An arginine projecting from a helix of the target meets both chains of the starting antibody, forming a salt bridge with VH while VL packs aromatic rings against it. The target is an NADH-ubiquinone oxidoreductase complex 1/LYR family protein from leotiomyceta, possibly a single domain of it, and the binder is an Fv.

Target sequence: MTTPQLRHQVIQIYKELLFLGREYPLGYQFFRERLHRAFASQAHVTDEAKIVDGIRRAEYVKKEIEAL

Starting design: VH: EVQLLESGGGLVQPGGSLRLSCAASGFTFSDYDMSWVRQAPGKGLEWVSSISDGGSSSYYADSVKGRFTISRDNSKNTLYLQMNSLRAEDTAVYYCAREHIDKGLLDFYMDVWGQGTTVTVSS VL: QAVLTQPASLSASPGASASLTCTLRSGISVGNYAIYWYQQKPGSPPQYLLRYFSDSNKQQGSGVPSRFSGSKDASANAGILLISGLQSEDEADYYCMINGILEDVFGGGTKLTVL

A model of the two together, with the target as the first chain:
């Protein structure tokens, strides 16, 4: 998978997490702000192995939210 | 040199209130999330609260939610913790910590800690 | 069940190695978390040591000697802090931590004694 394809996956998982995060009624603003900063930090990562690690971490956070 | 210095600890009765301060220097305070972490005598570390770099949002441990309020004044480079309805179990050393984003992960960690200020809740 | 479990104490000799474990509760997998490690000497605040996610994605704290390293034992569902070439100044409390976006979770800490 190429670096542009990996960055597309990052954008998609970010959008999914924003949608799912609406399940945090009192914590949504803090969640959204932290998610935005974490996502922006991902944009500066150029090592493909580290981009894959970030996707793995984000997919797990998504699963944790979905299990709530 | 990055420094965090807590103050405002002391002896207070149950049900009382106390306000902690944390003075920051040596870095651009407004670029960083901040947190409070406490440590009861002889016990481990317990995260208390975190606040966003602009101060617009915050989150709390269940044990303090509704009683403690984290805030910051970026013009004074100062972090605060207002503690109300204090209980004996709130007795601890309170540390101020700077949170750093772990680039590429969805994680934040405390990269700099203050010296701590002691709060004792006792009748 | 606590989220992170650490043994309360560990002893090892100067010059030896110590392996400090941080076990995640059932229902979560160590492979999906960065494990952050902190050192606290008596009377002092905690200090950041290092973080381990994978062999290709790890970070040493500023000024932390290379004899401190992180790893994971997937079969035990645990993060590991390895301290090689133990020195007397390594006698301290060691905490592991994991972060979700909203909160930080610490282990109970391990007191390392160097004798």
């Amino acid at each position: 998978m190429t670096t542009p394809q990996l960055r597309h996956q990052v954008i998609q998982i970010y959008k999914e997490l924003l949608f799912l995060g609406r399940e945090y009624p009192l914590g949504y603003q803090f969640f959204r702000e932290r998610l935005h900063r974490a996502f922006a930090s991902q944009a500066h990562v150029t090592d493909e192995a580290k981009i894959v690690d970030g996707i793995r971490r984000a997919e797990y956070v998504k699963k944790e939210i979905e299990a709530l | 040199e990055v420094q965090l210095l807590e103050s405002g600890g002391g002896l207070v009765q149950p049900g009382g209130s106390l306000r902690l301060s944390c003075a920051a220097s040596g870095f651009t305070f407004s670029d960083y999330d901040m947190s409070w972490v406490r440590q009861a005598p002889g016990k481990g570390l317990e995260w208390v609260s975190s606040i966003s770099d602009g101060g617009s949002s915050s989150y709390y441990a269940d044990s303090v939610k509704g009683r403690f309020t984290i805030s910051r004044d970026n013009s004074k480079n100062t972090l605060y913790l207002q503690m109300n309805s204090l209980r004996a179990e709130d007795t601890a050393v309170y540390y101020c910590a700077r949170e750093h984003i772990d680039k590429g992960l969805l994680d934040f960690y405390m990269d700099v800690w203050g010296q701590g200020t002691t709060v004792t809740v006792s009748s | 069940q606590a989220v992170l479990t650490q043994p309360a104490s560990l002893s090892a000799s100067p010059g030896a190695s110590a392996s400090l474990t941080c076990t995640l509760r059932s229902g979560i997998s160590v492979g999906n978390y960065a494990i952050y490690w902190y050192q606290q000497k008596p009377g002092s605040p905690p200090q950041y040591l290092l973080r381990y996610f994978s062999d290709s994605n790890k970070q040493q704290g500023s000024g932390v000697p290379s004899r401190f390293s992180g790893s994971k034992d997937a079969s035990a569902n645990a993060g590991i802090l390895l301290i090689s070439g133990l020195q007397s100044e390594d006698e301290a409390d060691y905490y592991c931590m994991i972060n979700g976006i909203l909160e930080d979770v610490f282990g109970g800490g391990t007191k390392l004694t160097v004798l």

All structures and effects on binding described here are computed, not measured. Numbering is sequential along each chain rather than following an antibody scheme. Binder residues carry the prefix VH or VL, and residues without one belong to the target. The arginine is R57, which shares its helix with D53, Y60 and E64. A second helical stretch presents F30, E33, R34 and R37, mainly to VH.

The first candidate carries VH Y109V, replacing a CDR-H3 tyrosine that has no lasting contact with the target. What this change does is reduce predicted binding, so the starting design is kept. No reliable bound structure emerges. Direct contacts do not explain the loss, though the tyrosine may support the shape of its loop.

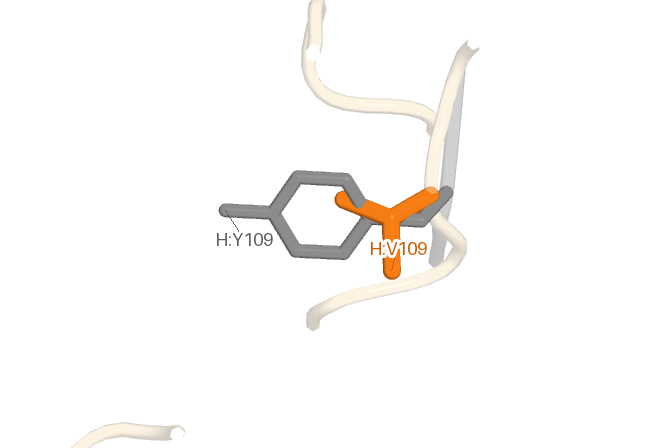
VH Y109V, with the old side chain gray and the new one orange; target residues, blue in close-ups, are too distant to appear here. Throughout, dashed lines are the polar contacts of just the one model drawn; a bond that most other predictions lack is treated as absent in the text.

VL N32D alters a CDR-L1 asparagine that hydrogen-bonds to R56, makes a backbone hydrogen bond to R57 and rests against Y60. On assessment, this candidate is predicted to fall far short of the best design so far, and its placement becomes uncertain. An acid beside arginines looks attractive, but a charge may be costly to bury if it is not well paired.

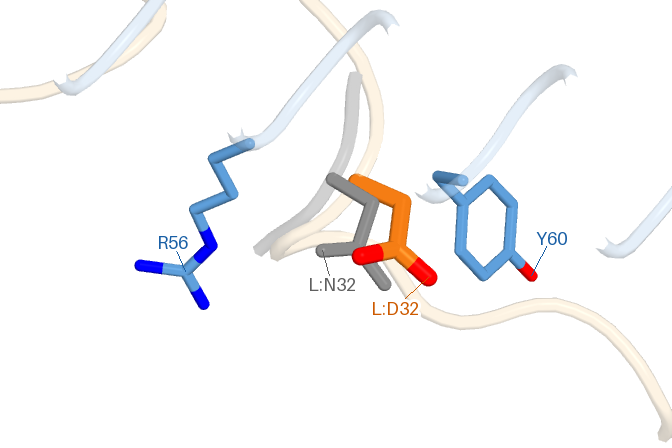
VL N32D, superimposed on the earlier design's pose, with target R56 and Y60.

The next candidate combines VH D53W, VL Y33F and VL S54N. The aspartate grazes R37, the tyrosine lies against R57 and Y60 and hydrogen-bonds to E64, and the serine hydrogen-bonds to target D53. Once these changes are made, the binder is expected to hold the target more loosely. Its new contacts cannot be assigned. Phenylalanine lacks the hydroxyl to bond with E64, but any of the changes could be responsible.

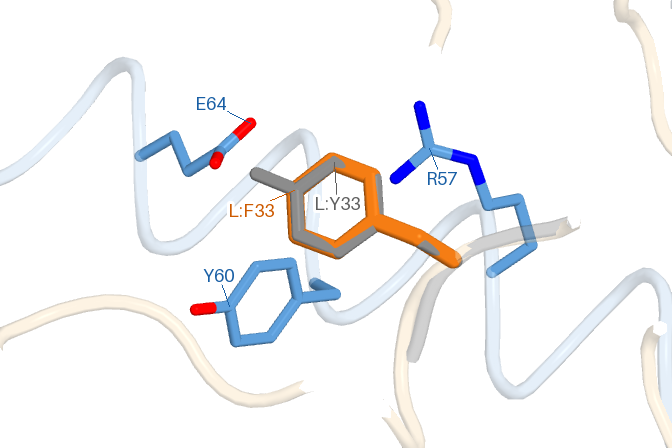
VL Y33F, overlaid on the earlier pose, with target R57, Y60 and E64.

VH F108G removes a CDR-H3 ring that lies against R34 and R37. In the prediction, this candidate binds far more weakly than the best design so far, with no well-defined complex. Arginine side chains pack well on aromatic faces, so glycine probably leaves a gap while also loosening the loop.

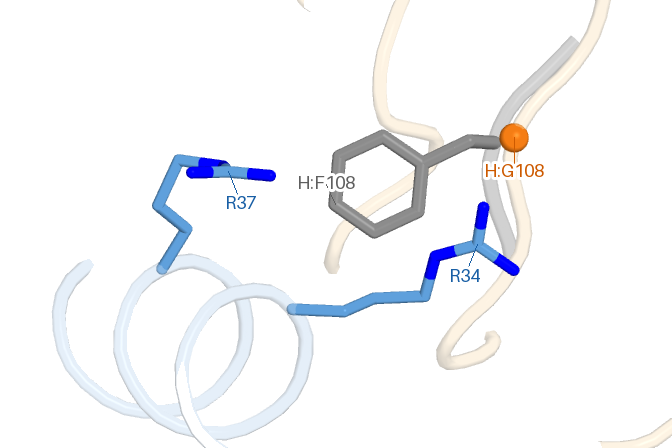
VH F108G beside target R34 and R37.

VH L106E, VL N57W and VL G100V come together. The leucine nestles against L35, A58 and V61, the asparagine touches K50 and hydrogen-bonds to target D53, and the glycine brushes R57. Their effect on modelled binding, relative to the best design so far, is to reduce it sharply. The binder finds no convincing placement. A charge among nonpolar side chains is a plausible cause, although the added bulk in VL may also matter.

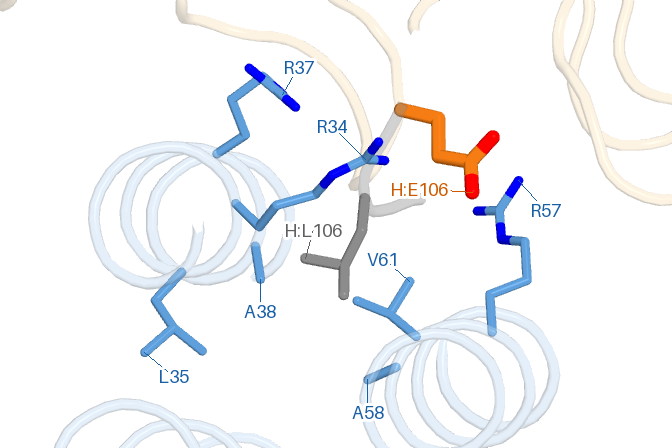
VH L106E among target residues including L35, A58 and V61.

VH S52Y replaces a CDR-H2 serine that hydrogen-bonds to E33. What it does, in essence, is cut predicted binding severely, leaving the bound arrangement unresolved. Tyrosine keeps a hydroxyl but carries it much farther from the backbone, so the position probably calls for a short hydrogen-bond donor.

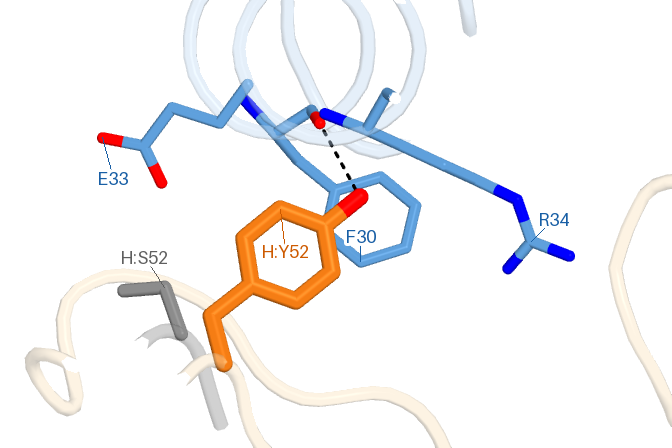
VH S52Y with target F30, E33 and R34.

Another candidate joins VH S58T, VH L105T and VL N32R. The serine only skims F30, and the leucine lightly touches several residues, including A38 and R57, whereas the asparagine engages R56, R57 and Y60. This binder is predicted to underperform the best design so far by a wide margin, and it has no dependable pose. Repulsion between the new arginine and R56 or R57 is a reasonable guess, but that change is not tested alone.

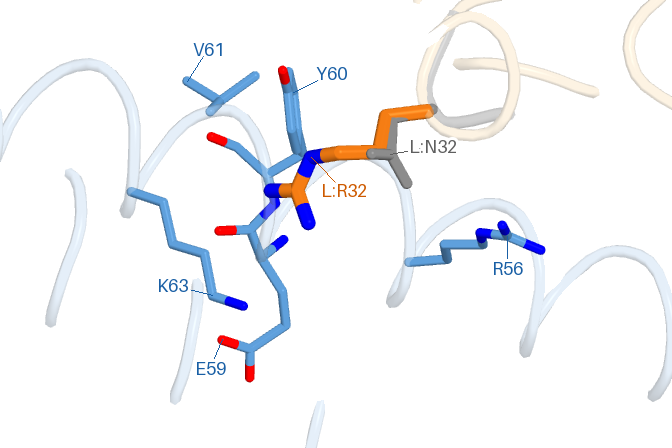
VL N32R, placed on the earlier pose, near target R56, E59, Y60, V61 and K63.

VH S56N, VH S57Y and VL S56E each replace a serine. Both VH serines contact Q29 and hydrogen-bond to E33, with VH S57 also meeting F30, while the VL serine just reaches A49, K50 and target D53. With these changes in place, the binder is expected to grip much more loosely. No trustworthy complex results. Larger residues may disrupt the close fit around E33, and the glutamate may be repelled by target D53.

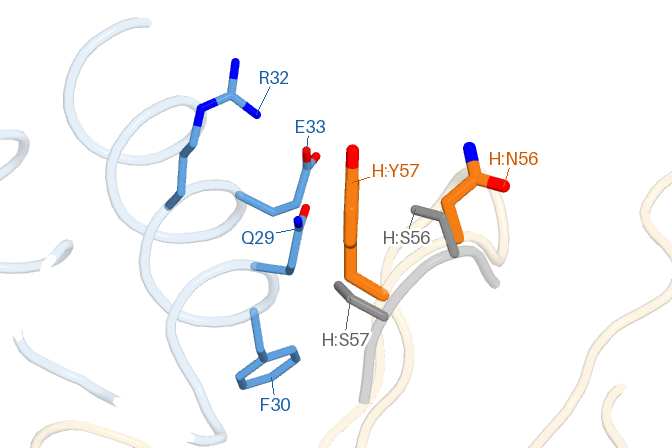
VH S57Y and VH S56N with target Q29, F30, R32 and E33.

VH S50D changes a serine that sits against F30. On evaluation, computed binding is far weaker than for the best design so far, which is still the starting design. The new contacts are uncertain, but a carboxylate pressed against a phenyl ring would probably give up water with little in return.

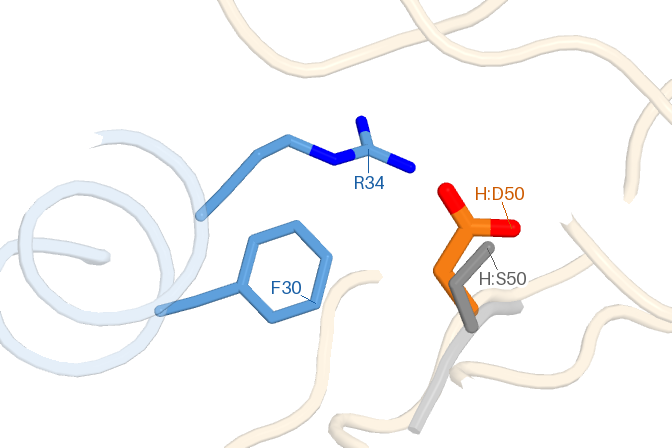
VH S50D near target F30 and R34.

Next come VH S58Y, VH Y59S and VL N32G. The serine grazes F30, the tyrosine covers G27 and F30, and the asparagine contacts R56, R57 and Y60. What this combination does to predicted binding is improve it, and all three changes are carried forward.

VH Y58 still only grazes F30, VH S59 packs against it, and VL G32 retains just the backbone bond to R57. Elsewhere, VL I101 gains packing with E64 and I65, and VL S29 with Y60, while VH I101 leaves S41 and VL Y33 leaves Y60. Smaller side chains may let the Fv settle differently, though no single change can be credited.

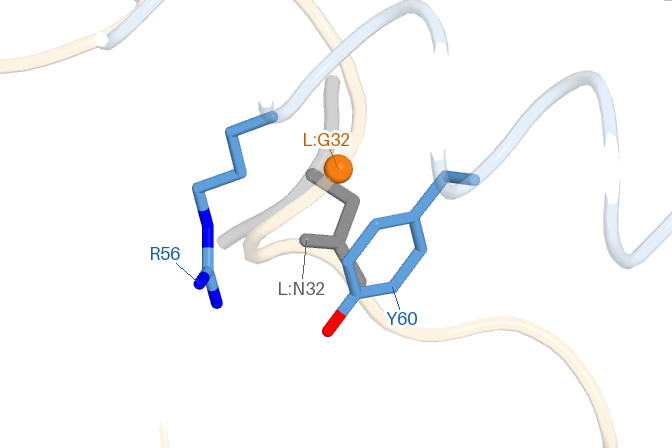
VL N32G with target R56 and Y60.

On this new background, VL S29A trims a serine that leans on Y60. What the change does, basically, is leave predicted binding as it was, and it is not kept. Alanine leans on Y60 too, suggesting that the hydroxyl adds little.

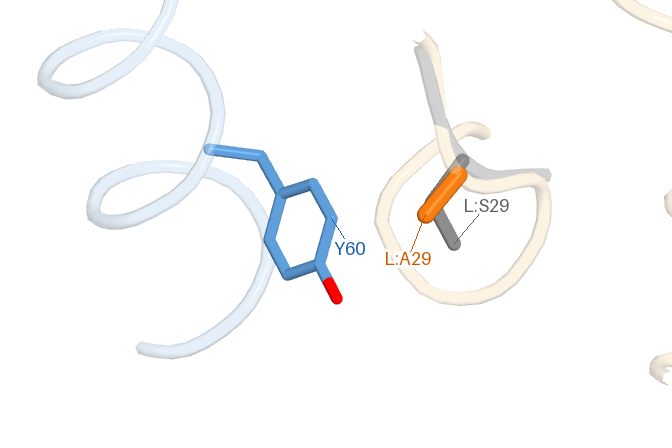
VL S29A beside target Y60.

VH D53S, VH G104Q and VL Y33F form the next candidate. The aspartate now makes a salt bridge with R37, the glycine lightly touches S41, Q42, V45 and G54, and the tyrosine meets R57 and hydrogen-bonds to E64. Assessed against the best design so far, the binder is predicted to perform far worse. It cannot be positioned with confidence. Crowding at the glycine's position or the loss of polar contacts may contribute, but the effects cannot be separated.

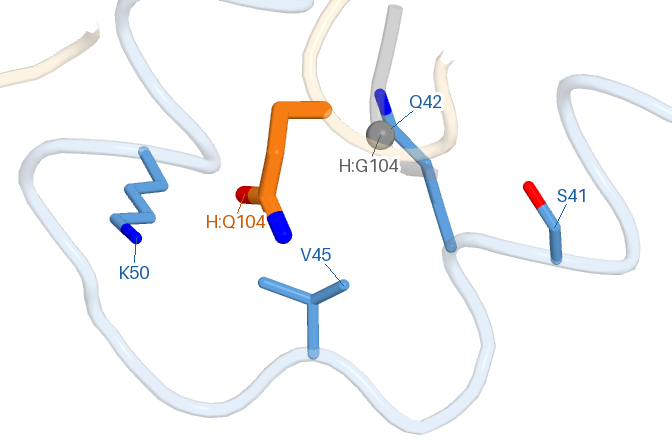
VH G104Q with target S41, Q42, V45 and K50.

VH D53Q, on its own, replaces the same aspartate that pairs with R37. Once it is introduced, the binder is predicted to bind more tightly, and this becomes the best design so far. Glutamine packs against R37, and VL I101 picks up contact with Y24. The salt bridge thus appears dispensable, perhaps because VH D33 already pairs with R37 and a neutral side chain of moderate length is cheaper to bury.

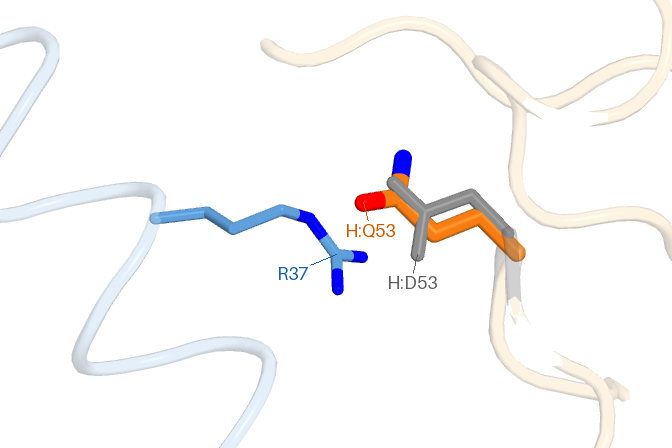
VH D53Q beside target R37.

VH F108W is paired with VL Y33N. The phenylalanine lies against R34 and R37, while the tyrosine touches R57 and hydrogen-bonds to E64. As modelled, this candidate binds more strongly than the best design so far, and both changes are retained.

Tryptophan keeps the packing with R34 and R37, and asparagine hydrogen-bonds to R57 and rests on Y60. VH S52 gains contact with F30, although packing is lost between VH I101 and R37, VL S29 and Y60, and VL I101 and Y24. The broader ring, the new bond to R57, or both may account for the gain.

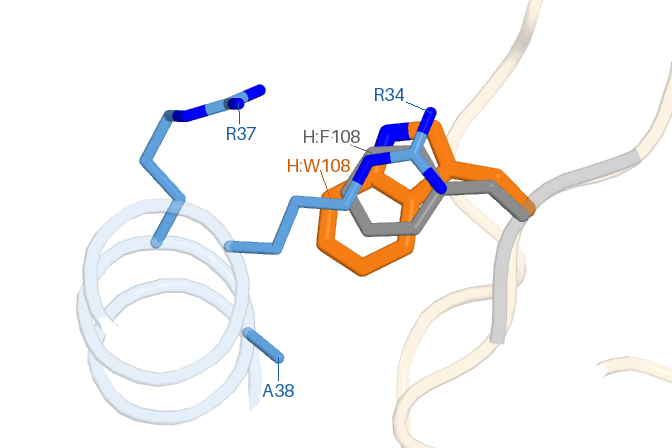
VH F108W with target R34, R37 and A38.

VH G104Y and VL G27M add side chains where contact is faint, the former near S41, Q42, V45 and G54, the latter near Y60. Their effect, relative to the best design so far, is to lower expected binding. Tyrosine reaches V45 and K50, while methionine only skims Y60 and E64. Backbone hydrogen bonds appear from VL S29 to Y60 and from VL S56 to K50, but VL N33 loses its packing on Y60. These contacts do not readily explain the decline; the loops may depend on the conformations that glycine allows.

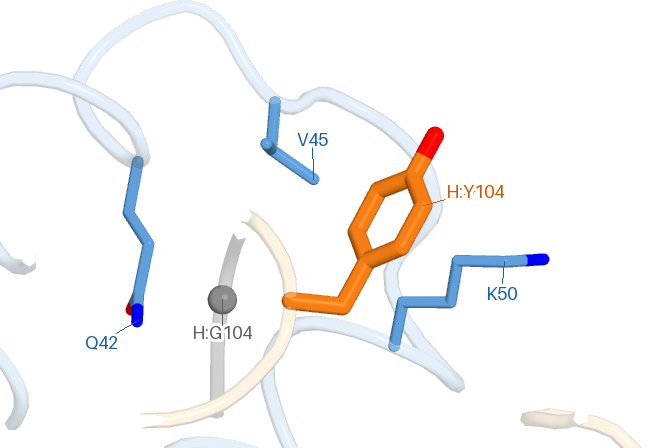
VH G104Y with target Q42, V45 and K50.

Consider VH Y58F, VH L106H and VL I101R together. The tyrosine brushes target G27 and F30, the leucine sits on L35, and the isoleucine fits against Y28, F31, E64 and I65. What these changes do is greatly reduce predicted binding. Phenylalanine stays marginal, and histidine contacts L35, A38 and V61, but arginine gives up the isoleucine's partners for L68. VH I101 regains R37 and VL S29 bonds to Y60, which VL N33 no longer packs against. Polar groups in largely nonpolar sites are a likely cause, though no change is isolated.

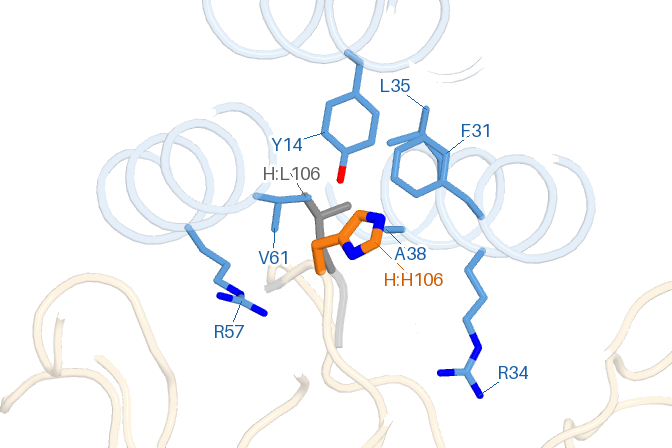
VH L106H among target residues including F31, L35, A38 and V61.

VH S52D, VH L105T and VL G32R replace a serine that touches F30 and hydrogen-bonds to E33, and a leucine and a glycine that each make a backbone hydrogen bond to R57. On assessment, the binder is predicted to fall well below the best design so far, with no credible bound structure. Like charges may be at fault, since the aspartate would face E33 and the arginine would approach R57.

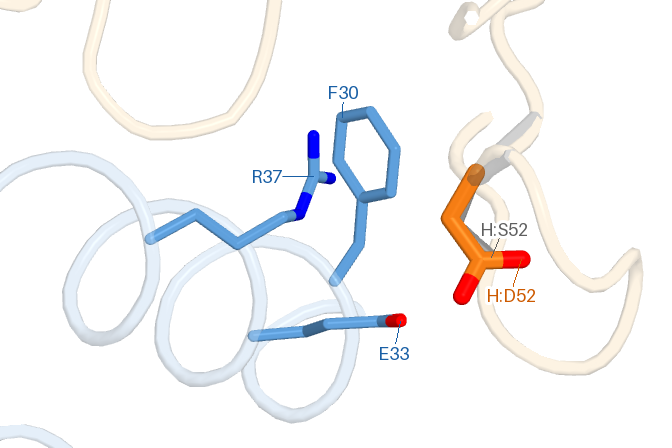
VH S52D, superimposed on the earlier pose, with target F30, E33 and R37.

The best design overall carries VH D53Q, VH S58Y, VH Y59S, VH F108W, VL N32G and VL Y33N. It is predicted to bind far better than the starting design, and its interface is modelled with confidence.

Final design: VH: EVQLLESGGGLVQPGGSLRLSCAASGFTFSDYDMSWVRQAPGKGLEWVSSISQGGSSYSYADSVKGRFTISRDNSKNTLYLQMNSLRAEDTAVYYCAREHIDKGLLDWYMDVWGQGTTVTVSS VL: QAVLTQPASLSASPGASASLTCTLRSGISVGGNAIYWYQQKPGSPPQYLLRYFSDSNKQQGSGVPSRFSGSKDASANAGILLISGLQSEDEADYYCMINGILEDVFGGGTKLTVL

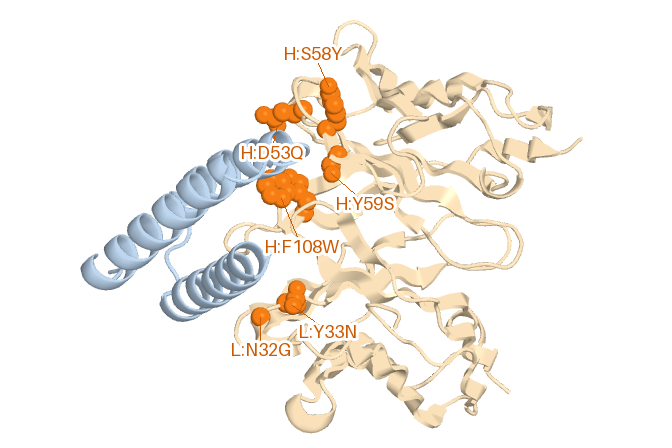
The whole final complex, with the target pale blue, the binder pale orange and side chains that differ from the start as orange spheres.

The predictions favor a binder that meets this target's arginines with both acids and rings. VH D33 pairs with R34 and R37, VH E99 with R34, and VH D107 with R57, while VH W108 and VL F53 supply aromatic faces. At VH position 53, glutamine is preferred to a further acid. R57 also takes hydrogen bonds from VL N33 and backbone bonds involving VH L105, VL G32 and VL N99. Short, neutral serines at VH positions 50, 52 and 57 suit the surface around F30 and E33, and VL S54 and VL N57 provide polar partners for target D53. Aliphatic side chains appear to suit VH L106, against L35, and VL I101, against Y28, F31 and I65.

Single changes argue against removing the rings at VH positions 108 and 109, placing a bulky residue at VH position 52, or putting an acid at VH position 50 or VL position 32. Less certainly, because the changes come in groups, the predictions also disfavor arginine at VL position 32, a large side chain in place of VH G104, and polar or charged replacements for VH L106 and VL I101.